# Editing an antibody Fv against a Flavobacteriales DUF3853 protein

A lysine in one of the target's loops dominates this site, contacted by five side chains of the starting antibody Fv. The target is a DUF3853 family protein from Flavobacteriales, possibly a single domain of it.

Target sequence: MKKIDPQTPIWKLTVEEFLEIAKSLGLESRYEYGLKGLAKVLGCSVSKASEIKSTGILDEAIIQKGKIIIIDKQKVLELLAGK

Starting design: VH: QVQLQQSGAELVKPGASVKLSCKASGYTFTKYSIYWVKQRPGQGLEWIGEINPKTGETNFNEKFKSKATLTVDKSSSTAYMQLSSLTSEDSAVYYCTRMTDVEYWGQGTLVTVSA VL: DIQMTQSPASLSVSVGETVTITCRASENIGENLAWYQQKQGKSPQLLVYAADILADGVPSRFSGSGSGTQYSLKINSLQSEDFGSYYCQHYSPFSITFGGGTKLEIK

Co-folded model of the target and the binder:
């Protein structure tokens, strides 16, 4: 496992490094990766997850750059709760 | 019905500059970056760079950093690419694209650099 | 920088055959790989992203696979509309790299 210098600014991290830090801090249960990760959180097919994402309802739970997609599971649950 | 509509073909002389446009419709323009891709006749695809329409921030392929300038006009939902100091190596089709999990491409703009 | 080596450069095949196109990355790219089809005179079209997710509307005879540094696009039961050029692409938050392409010709 690669160790990240704790003084490294967050904007210098790759996606892989971010996920490794989250894992080492016990935050891995909060985030999922890609449409497969979203489908897992929603309990549906990848195709259905893509459809739901396209509505924009989950935008606050999604960090996206191009095809790189990171899902905040806690925010997904909050948004689906209708608040 | 997301659409990226590119400007028409350009015939330009060496040493000149050209500014290409890419008008987006059917989605919130500031939500996704616009990418630019070059394809010379009979050749493969090359990434030129990208621009975030919300912030104006850019990332470039180092090869094109001094050649291309990317801008946006939020009010018209239009991205622009200016190519400077044109040579015959710049003769190509240029595409704009929204490269996401649901991806859309412009139709391409042919630029021909000829004496 | 990441290099993408795509093979073969060209391929001549008959309708109904199964085709495999490969792409090798110079380092582990974490399945951040897409496949594109480009028919002559047209814009590229996304076929696959995340190594194996089929884009919406793409026929099921197309499939992507691979991990680490080696990736493949497979076309089962080739149709006449499948001729054209195919490109792999590595994507990251900061850059895009295309493979050199594969020209797929009928016969």
């Amino acid at each position: 496992m690669k160790k990240i210098d704790p003084q490294t600014p967050i904007w210098k991290l790759t996606v892989e490094e971010f996920l490794e830090i989250a894992k080492s801090l016990g935050l891995e249960s909060r985030y999922e990766y890609g449409l497969k990760g979203l489908a897992k959180v929603l309990g549906c097919s990848v195709s259905k997850a893509s459809e739901i994402k396209s509505t924009g309802i989950l935008d606050e739970a999604i960090i996206q750059k191009g095809k790189i997609i990171i899902i905040d599971k806690q925010k997904v649950l909050e948004l689906l709760a209708g608040k | 019905q997301v659409q990226l509509q590119q400007s028409g073909a350009e015939l330009v002389k060496p040493g000149a500059s050209v500014k290409l446009s890419c008008k987006a419709s059917g989605y919130t323009f500031t939500k996704y970056s616009i990418y630019w891709v070059k394809q010379r006749p009979g050749q493969g695809l090359e990434w030129i760079g990208e621009i975030n329409p919300k912030t104006g921030e850019t990332n470039f392929n180092e090869k094109f950093k001094s050649k291309a300038t990317l801008t946006v006009d939020k009010s018209s939902s239009t991205a622009y690419m200016q190519l400077s100091s044109l040579t015959s190596e710049d003769s190509a089709v240029y595409y704009c694209t929204r490269m996401t999990d649901v991806e859309y491409w412009g139709q391409g703009t042919l630029v021909t650099v000829s004496a | 920088d990441i290099q993408m080596t795509q093979s073969p450069a060209s391929l001549s095949v008959s309708v109904g055959e199964t085709v495999t196109i490969t792409c090798r990355a110079s380092e582990n790219i974490g399945e951040n790989l897409a496949w594109y089809q480009q028919k002559q005179g047209k814009s590229p079209q996304l076929l696959v992203y995340a190594a194996d997710i089929l884009a919406d509307g793409v026929p099921s005879r197309f499939s992507g696979s691979g991990s680490g540094t080696q990736y493949s696009l497979k076309i089962n039961s080739l149709q006449s509309e499948d001729f054209g050029s195919y490109y792999c692409q590595h994507y990251s938050p900061f850059s895009i790299t295309f493979g050199g392409g594969t020209k797929l010709e009928i016969k």

All structures and binding outcomes here are computed and await testing at the bench. Numbering runs sequentially along each chain, and residues marked heavy or light belong to the binder.

At the start, target Lys67 forms a salt bridge with heavy Glu103, hydrogen-bonds to light Tyr36, and rests against light Leu46, Tyr49 and Tyr91. Target Lys36, Lys53 and Lys65 pair with light Asp52, heavy Asp101 and heavy Glu50, respectively, while target Asp59 pairs with heavy Lys31.

## Light Tyr49Asn/Ile53Met

Scoring light Tyr49Asn/Ile53Met suggests essentially unchanged binding. Light Tyr49, in the framework, lies against target Leu35 and Lys67, whereas the shorter asparagine reaches only Lys67. In CDR-L2, methionine keeps isoleucine's contacts with target Lys36 and Val46 and picks up Leu35, so one edit may offset the other. The start remains the working design.

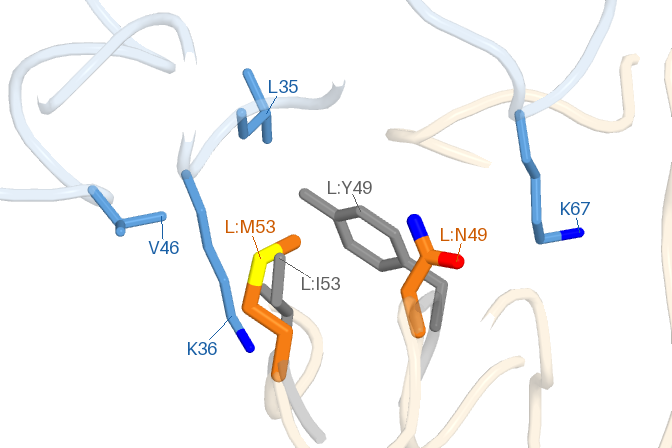
Light Tyr49Asn/Ile53Met near target Leu35, Lys36, Val46 and Lys67, with old side chains gray, new ones orange and target residues blue. Here and below, any dashes link polar atoms that lie close in one sampled model; only those that persist from model to model count as bonds in the text.

## Heavy Tyr35Phe/Glu50Ser

The binder bearing heavy Tyr35Phe/Glu50Ser is predicted to underperform the working design. Serine gives up the CDR-H2 salt bridge to target Lys65. In CDR-H1, phenylalanine settles against target Gly66, which tyrosine only grazes, and light Pro93 gains contact with target Lys65. The lost charge pair probably outweighs this packing. Neither edit is kept.

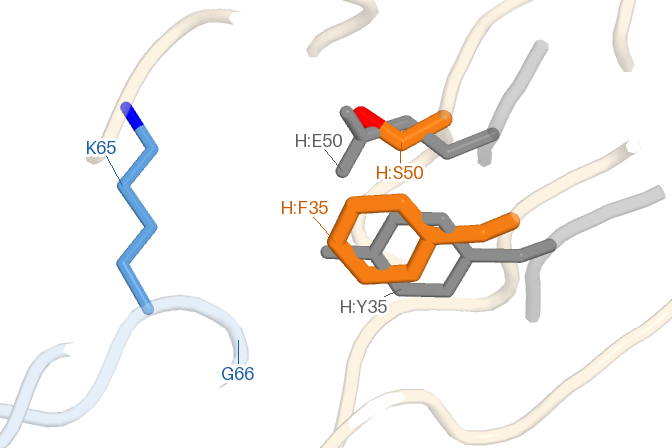
Heavy Tyr35Phe/Glu50Ser beside target Lys65 and Gly66.

## Light Pro93Ser

Against the working design, light Pro93Ser is predicted to make a better binder. This CDR-L3 position trades proline's packing against target Ile68 for a backbone hydrogen bond to target Lys65. Removing the ring may help the loop settle into that bond. The edit is carried forward.

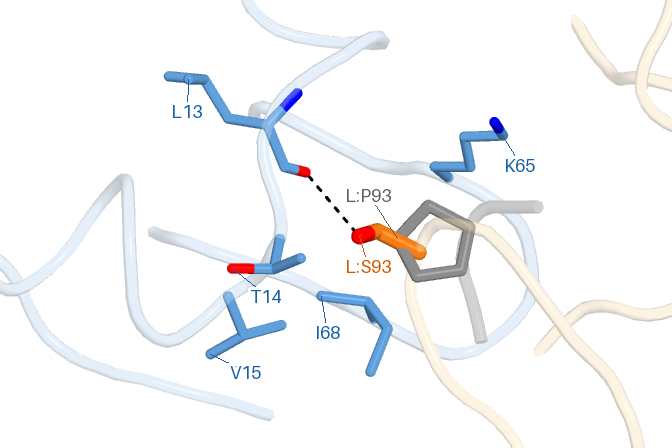
Light Pro93Ser near target Thr14, Lys65 and Ile68.

## Heavy Lys31Asn/light Asn32Leu

For heavy Lys31Asn/light Asn32Leu, the computed verdict is a severely impaired binder. In the working design, heavy Lys31 pairs with target Asp59 from CDR-H1, while light Asn32 in CDR-L1 only brushes target Ile68. The variant cannot be placed reliably on the target, so losing the charge is a plausible but unproven cause. Both edits are dropped.

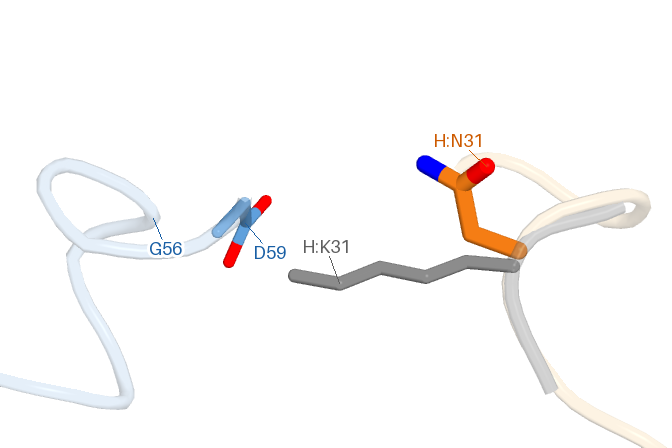
Heavy Lys31Asn, laid onto the earlier design's pose, near target Gly56 and Asp59.

## Light Asp52Arg/Ser93Phe

Consider light Asp52Arg/Ser93Phe: predicted affinity falls sharply. Arginine replaces the CDR-L2 salt bridge to target Lys36 with two neighbouring positive charges. Phenylalanine keeps the backbone bond to target Lys65 and adds packing against that residue and target Trp11, Ile68 and Ile70. Repulsion seems the likelier culprit, although the bulky ring may contribute. The working design stands.

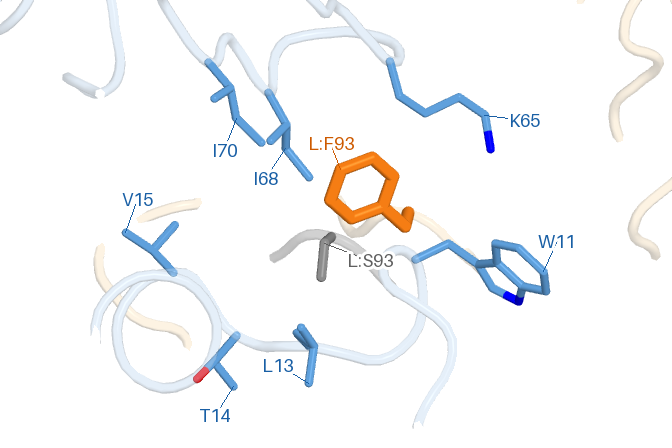
Light Ser93Phe among target Trp11, Lys65, Ile68 and Ile70.

## Heavy Glu50Tyr/light Gln89Met

With heavy Glu50Tyr/light Gln89Met, the binder is expected to grip the target far worse. Tyrosine lacks the charge that pairs heavy Glu50 with target Lys65, whereas light Gln89 in CDR-L3 has only a marginal contact with target Lys67 to lose. That points toward the heavy edit, but no dependable pose emerges to support the inference. Neither is retained.

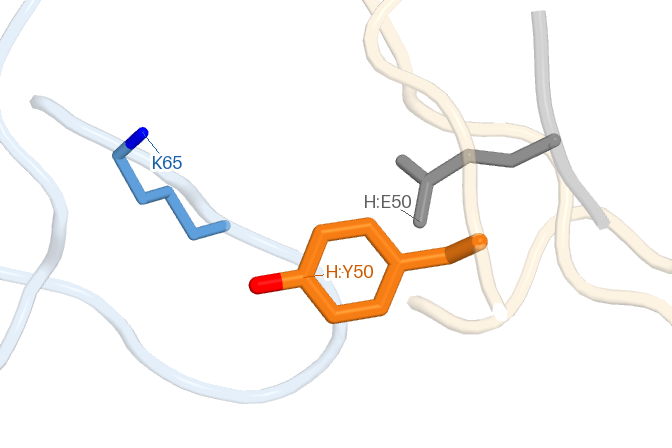
Heavy Glu50Tyr beside target Lys65.

## Heavy Asp101Leu/light Gln89Glu

Scoring heavy Asp101Leu/light Gln89Glu suggests much poorer binding. Heavy Asp101, in CDR-H3, forms a salt bridge with target Lys53, hydrogen-bonds to target Gln64 and touches target Ile69. Leucine offers only packing, against target Leu35, Lys67 and Ile69. Light Glu89 gains a salt bridge to target Lys67, which apparently cannot replace the lost polar contacts. The pair is discarded.

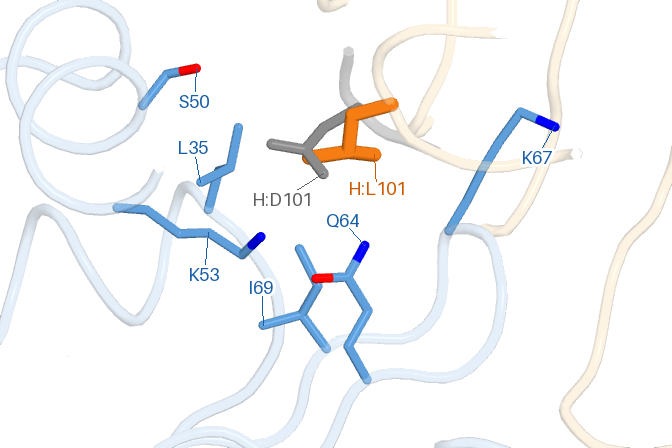
Heavy Asp101Leu among target Leu35, Lys53, Gln64, Lys67 and Ile69.

## Heavy Glu57Ile/light Ser93Leu

The binder bearing heavy Glu57Ile/light Ser93Leu trails the working design in the prediction. Heavy Glu57 in CDR-H2 skims target Trp11, and isoleucine makes no lasting contact. Light Leu93 keeps the backbone bond and adds packing against target Lys65 and Ile68. These contacts do not explain the decline, and both edits are dropped.

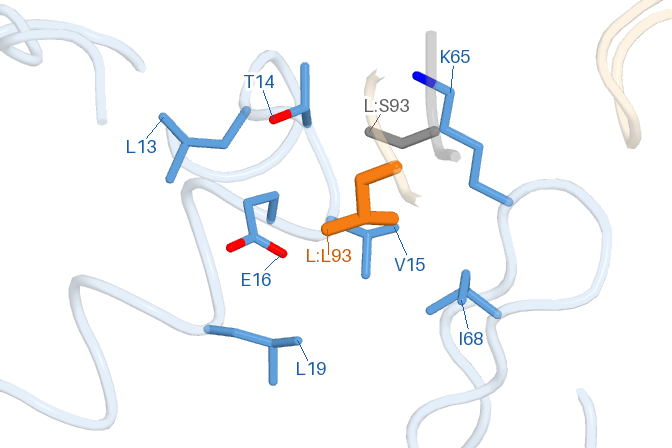
Light Ser93Leu near target Thr14, Lys65 and Ile68.

## Heavy Asp101Trp

Against the working design, heavy Asp101Trp is predicted to leave a far poorer binder. A large, neutral ring replaces the carboxylate that engages target Lys53 and Gln64, and the variant finds no trustworthy placement. This lone edit shows that the position matters, probably through charge, fit or both. Aspartate stays.

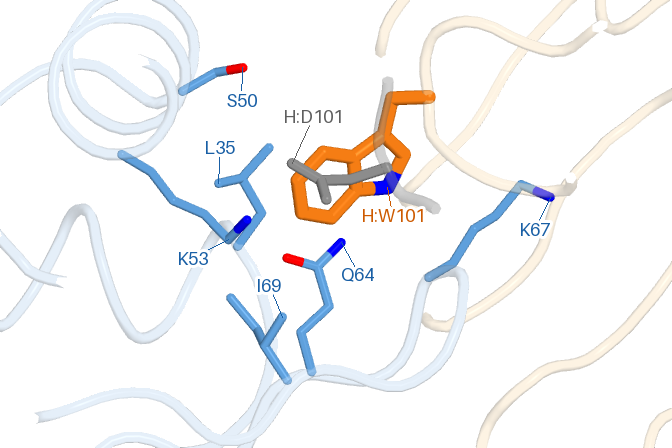
Heavy Asp101Trp near target Lys53, Gln64 and Ile69.

## Heavy Tyr35Val/Glu50Arg

The computed verdict on heavy Tyr35Val/Glu50Arg is an impaired binder. Valine loses tyrosine's faint contacts with target Lys65 and Gly66, and arginine, being positive, cannot reproduce the salt bridge to that lysine. Light Ile53 also slips off target Val46. Removing the heavy Glu50 charge again looks costly, and neither edit is kept.

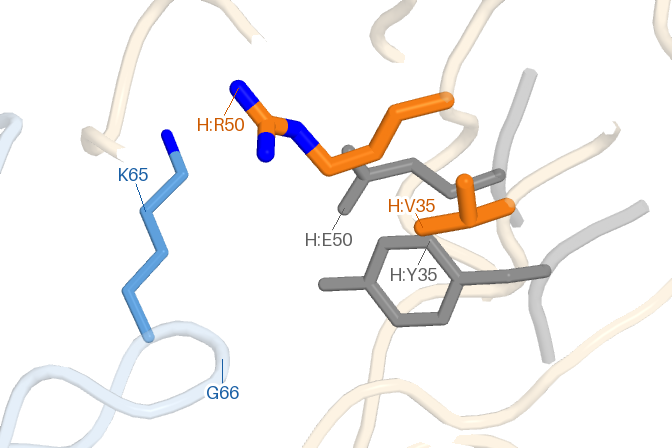
Heavy Tyr35Val/Glu50Arg beside target Lys65 and Gly66.

## Heavy Asp101Glu/Val102Lys

Consider heavy Asp101Glu/Val102Lys: predicted affinity rises. Glutamate, one carbon longer, preserves the bonds to target Lys53 and Gln64 while its packing shifts from target Ile69 to Leu35. Where valine makes no stable contact, lysine reaches a target helix, hydrogen-bonding to its Ser50 and lying against its Ser54. Extra reach with the acid intact may explain the gain, though neither edit is tested alone. Both enter the working design.

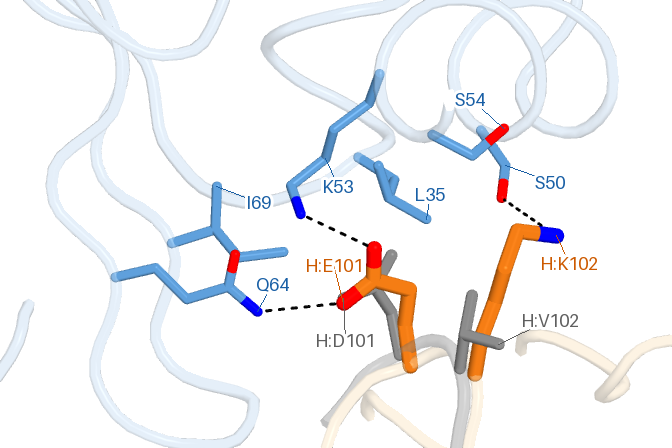
Heavy Asp101Glu/Val102Lys near target Leu35, Ser50, Lys53, Ser54 and Gln64.

## Heavy Tyr35Trp

With heavy Tyr35Trp, the modelled grip on the target is about the same. Tyrosine only grazes target Lys65 and Gly66, and tryptophan holds no persistent contact, suggesting that this position contributes little directly. Tyrosine stays.

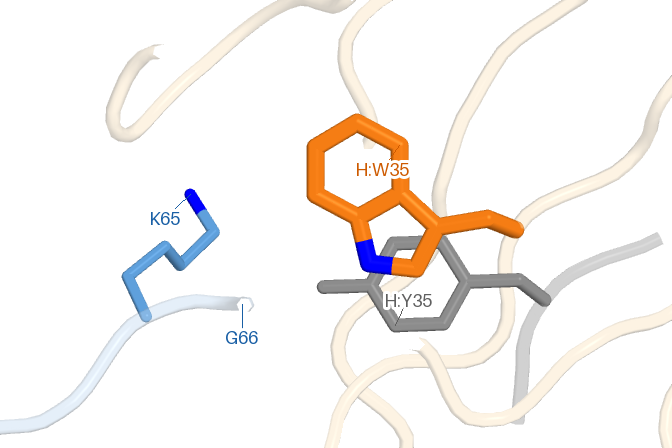
Heavy Tyr35Trp near target Lys65 and Gly66.

## Light Ile53Gly/Ser92Leu

Scoring light Ile53Gly/Ser92Leu suggests poorer binding. Glycine has no side chain to maintain isoleucine's packing against target Lys36 and Val46. In CDR-L3, leucine exchanges serine's slight touch on target Ile68 for contact with target Thr14, and light Ala34 meets target Lys67. Uncovering the nonpolar patch probably costs more than these contacts return. The working design is unchanged.

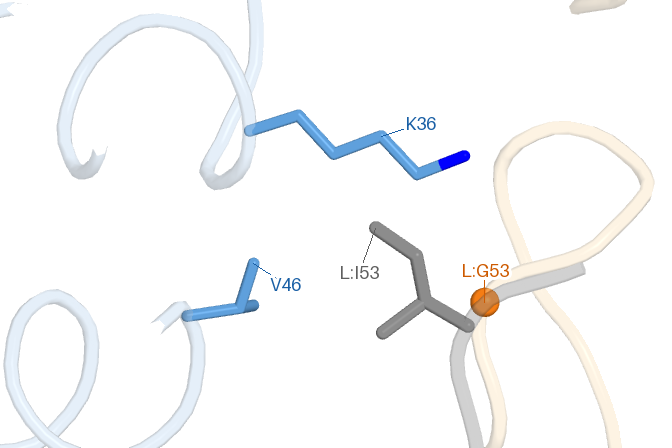
Light Ile53Gly beside target Lys36 and Val46.

## Light Tyr49Phe/Phe94His

The binder bearing light Tyr49Phe/Phe94His is predicted to outperform the working design. Light Phe49 retains tyrosine's contacts with target Leu35 and Lys67, so the hydroxyl appears dispensable. In CDR-L3, light His94 rests against target Thr14, whereas phenylalanine lies against target Lys12. A smaller, polar ring may suit the threonine, but the gain cannot be assigned to either edit. Both are carried forward.

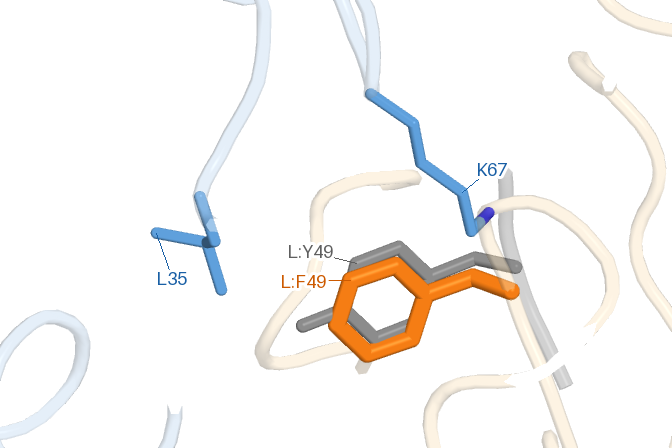
Light Tyr49Phe beside target Leu35 and Lys67.

## Light Ser93Pro

Against the working design, light Ser93Pro is predicted to give an equivalent binder. The restored proline touches target Thr14 and Ile68 and, unlike at the start, also makes the backbone hydrogen bond to target Lys65. Serine's earlier advantage may therefore depend on its surroundings, which now include light His94. Serine is retained.

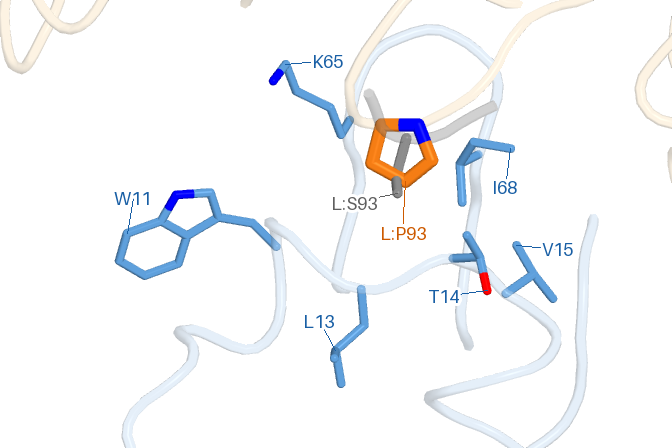
Light Ser93Pro near target Thr14, Lys65 and Ile68.

## Heavy Glu101Tyr/Lys102Thr

For heavy Glu101Tyr/Lys102Thr, the computed verdict is a greatly impaired binder. Tyrosine lies against target Leu35, Lys67 and Ile69 and hydrogen-bonds to that lysine's backbone, but forfeits glutamate's bonds to target Lys53 and Gln64. Threonine loses the contact with target Ser54. Packing again seems a poor substitute for the acid, and both edits are dropped.

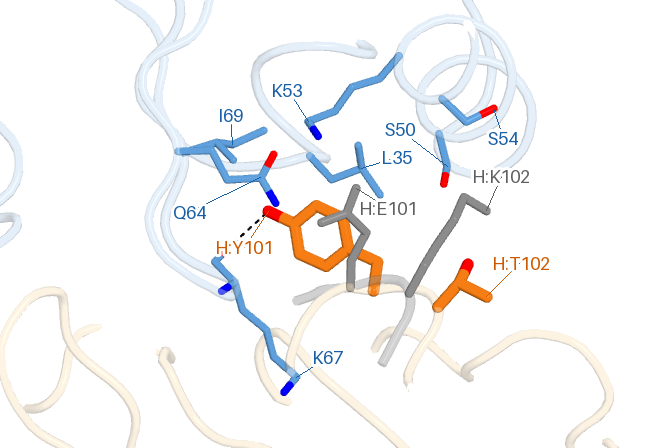
Heavy Glu101Tyr/Lys102Thr among target Leu35, Lys53, Ser54, Gln64 and Lys67.

## Heavy Glu101Arg/light Ser93Tyr

Consider heavy Glu101Arg/light Ser93Tyr: predicted affinity drops steeply. Arginine hydrogen-bonds to target Ser50 instead of engaging target Lys53 and Gln64, and heavy Lys102 leaves target Ser54. Light Tyr93 keeps the backbone bond and adds packing against target Lys65 and Ile70. New contacts elsewhere, including a salt bridge from light Glu31 to target Lys36, do not rescue the design. The charge reversal is the likely cause, and neither edit is kept.

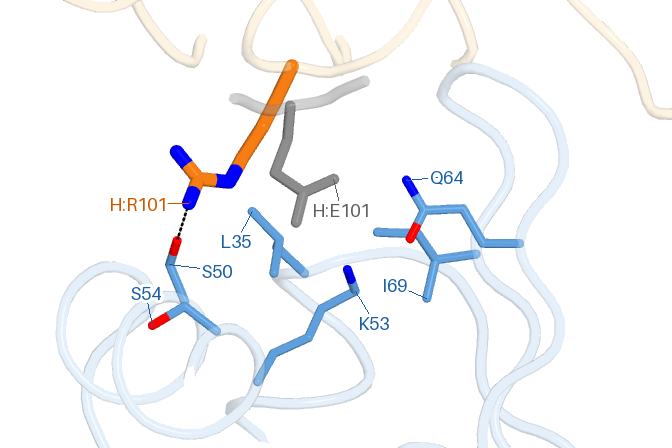
Heavy Glu101Arg near target Ser50, Lys53 and Gln64.

## The final design

The best design combines heavy Asp101Glu/Val102Lys with light Tyr49Phe/Pro93Ser/Phe94His. It is predicted to bind far better than the start, and its interface is modelled with confidence.

Final sequence: VH: QVQLQQSGAELVKPGASVKLSCKASGYTFTKYSIYWVKQRPGQGLEWIGEINPKTGETNFNEKFKSKATLTVDKSSSTAYMQLSSLTSEDSAVYYCTRMTEKEYWGQGTLVTVSA VL: DIQMTQSPASLSVSVGETVTITCRASENIGENLAWYQQKQGKSPQLLVFAADILADGVPSRFSGSGSGTQYSLKINSLQSEDFGSYYCQHYSSHSITFGGGTKLEIK

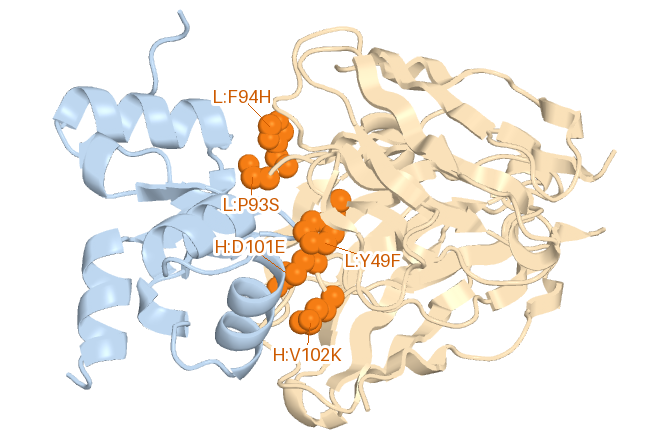
The whole final complex, with the target pale blue, the binder pale orange and side chains that differ from the start as orange spheres.

## What this target wants from a binder

The predictions favor acids facing the target's lysines. The clearest case is heavy position 101, where aspartate or glutamate engages target Lys53 and Gln64. Paired edits also support heavy Glu50 opposite target Lys65, light Asp52 opposite target Lys36 and, more tentatively, positive heavy Lys31 opposite target Asp59. Heavy Glu103 and light Tyr36, Leu46 and Tyr91 still surround target Lys67, though no edit tests them.

Around these charges, the favored designs cover target Leu35 and Val46 using an aromatic ring at light 49 and a sizeable nonpolar side chain at light 53, although asparagine with methionine is tolerated. Heavy Lys102 and light His94 each belong to a favorable pair. At light 93, serine or proline serves when the backbone bond to target Lys65 forms, while larger residues appear only in poorer double edits.

The main thing to avoid is removing or reversing a paired charge. Every design that does so is predicted to bind worse, even when it gains packing or a salt bridge elsewhere.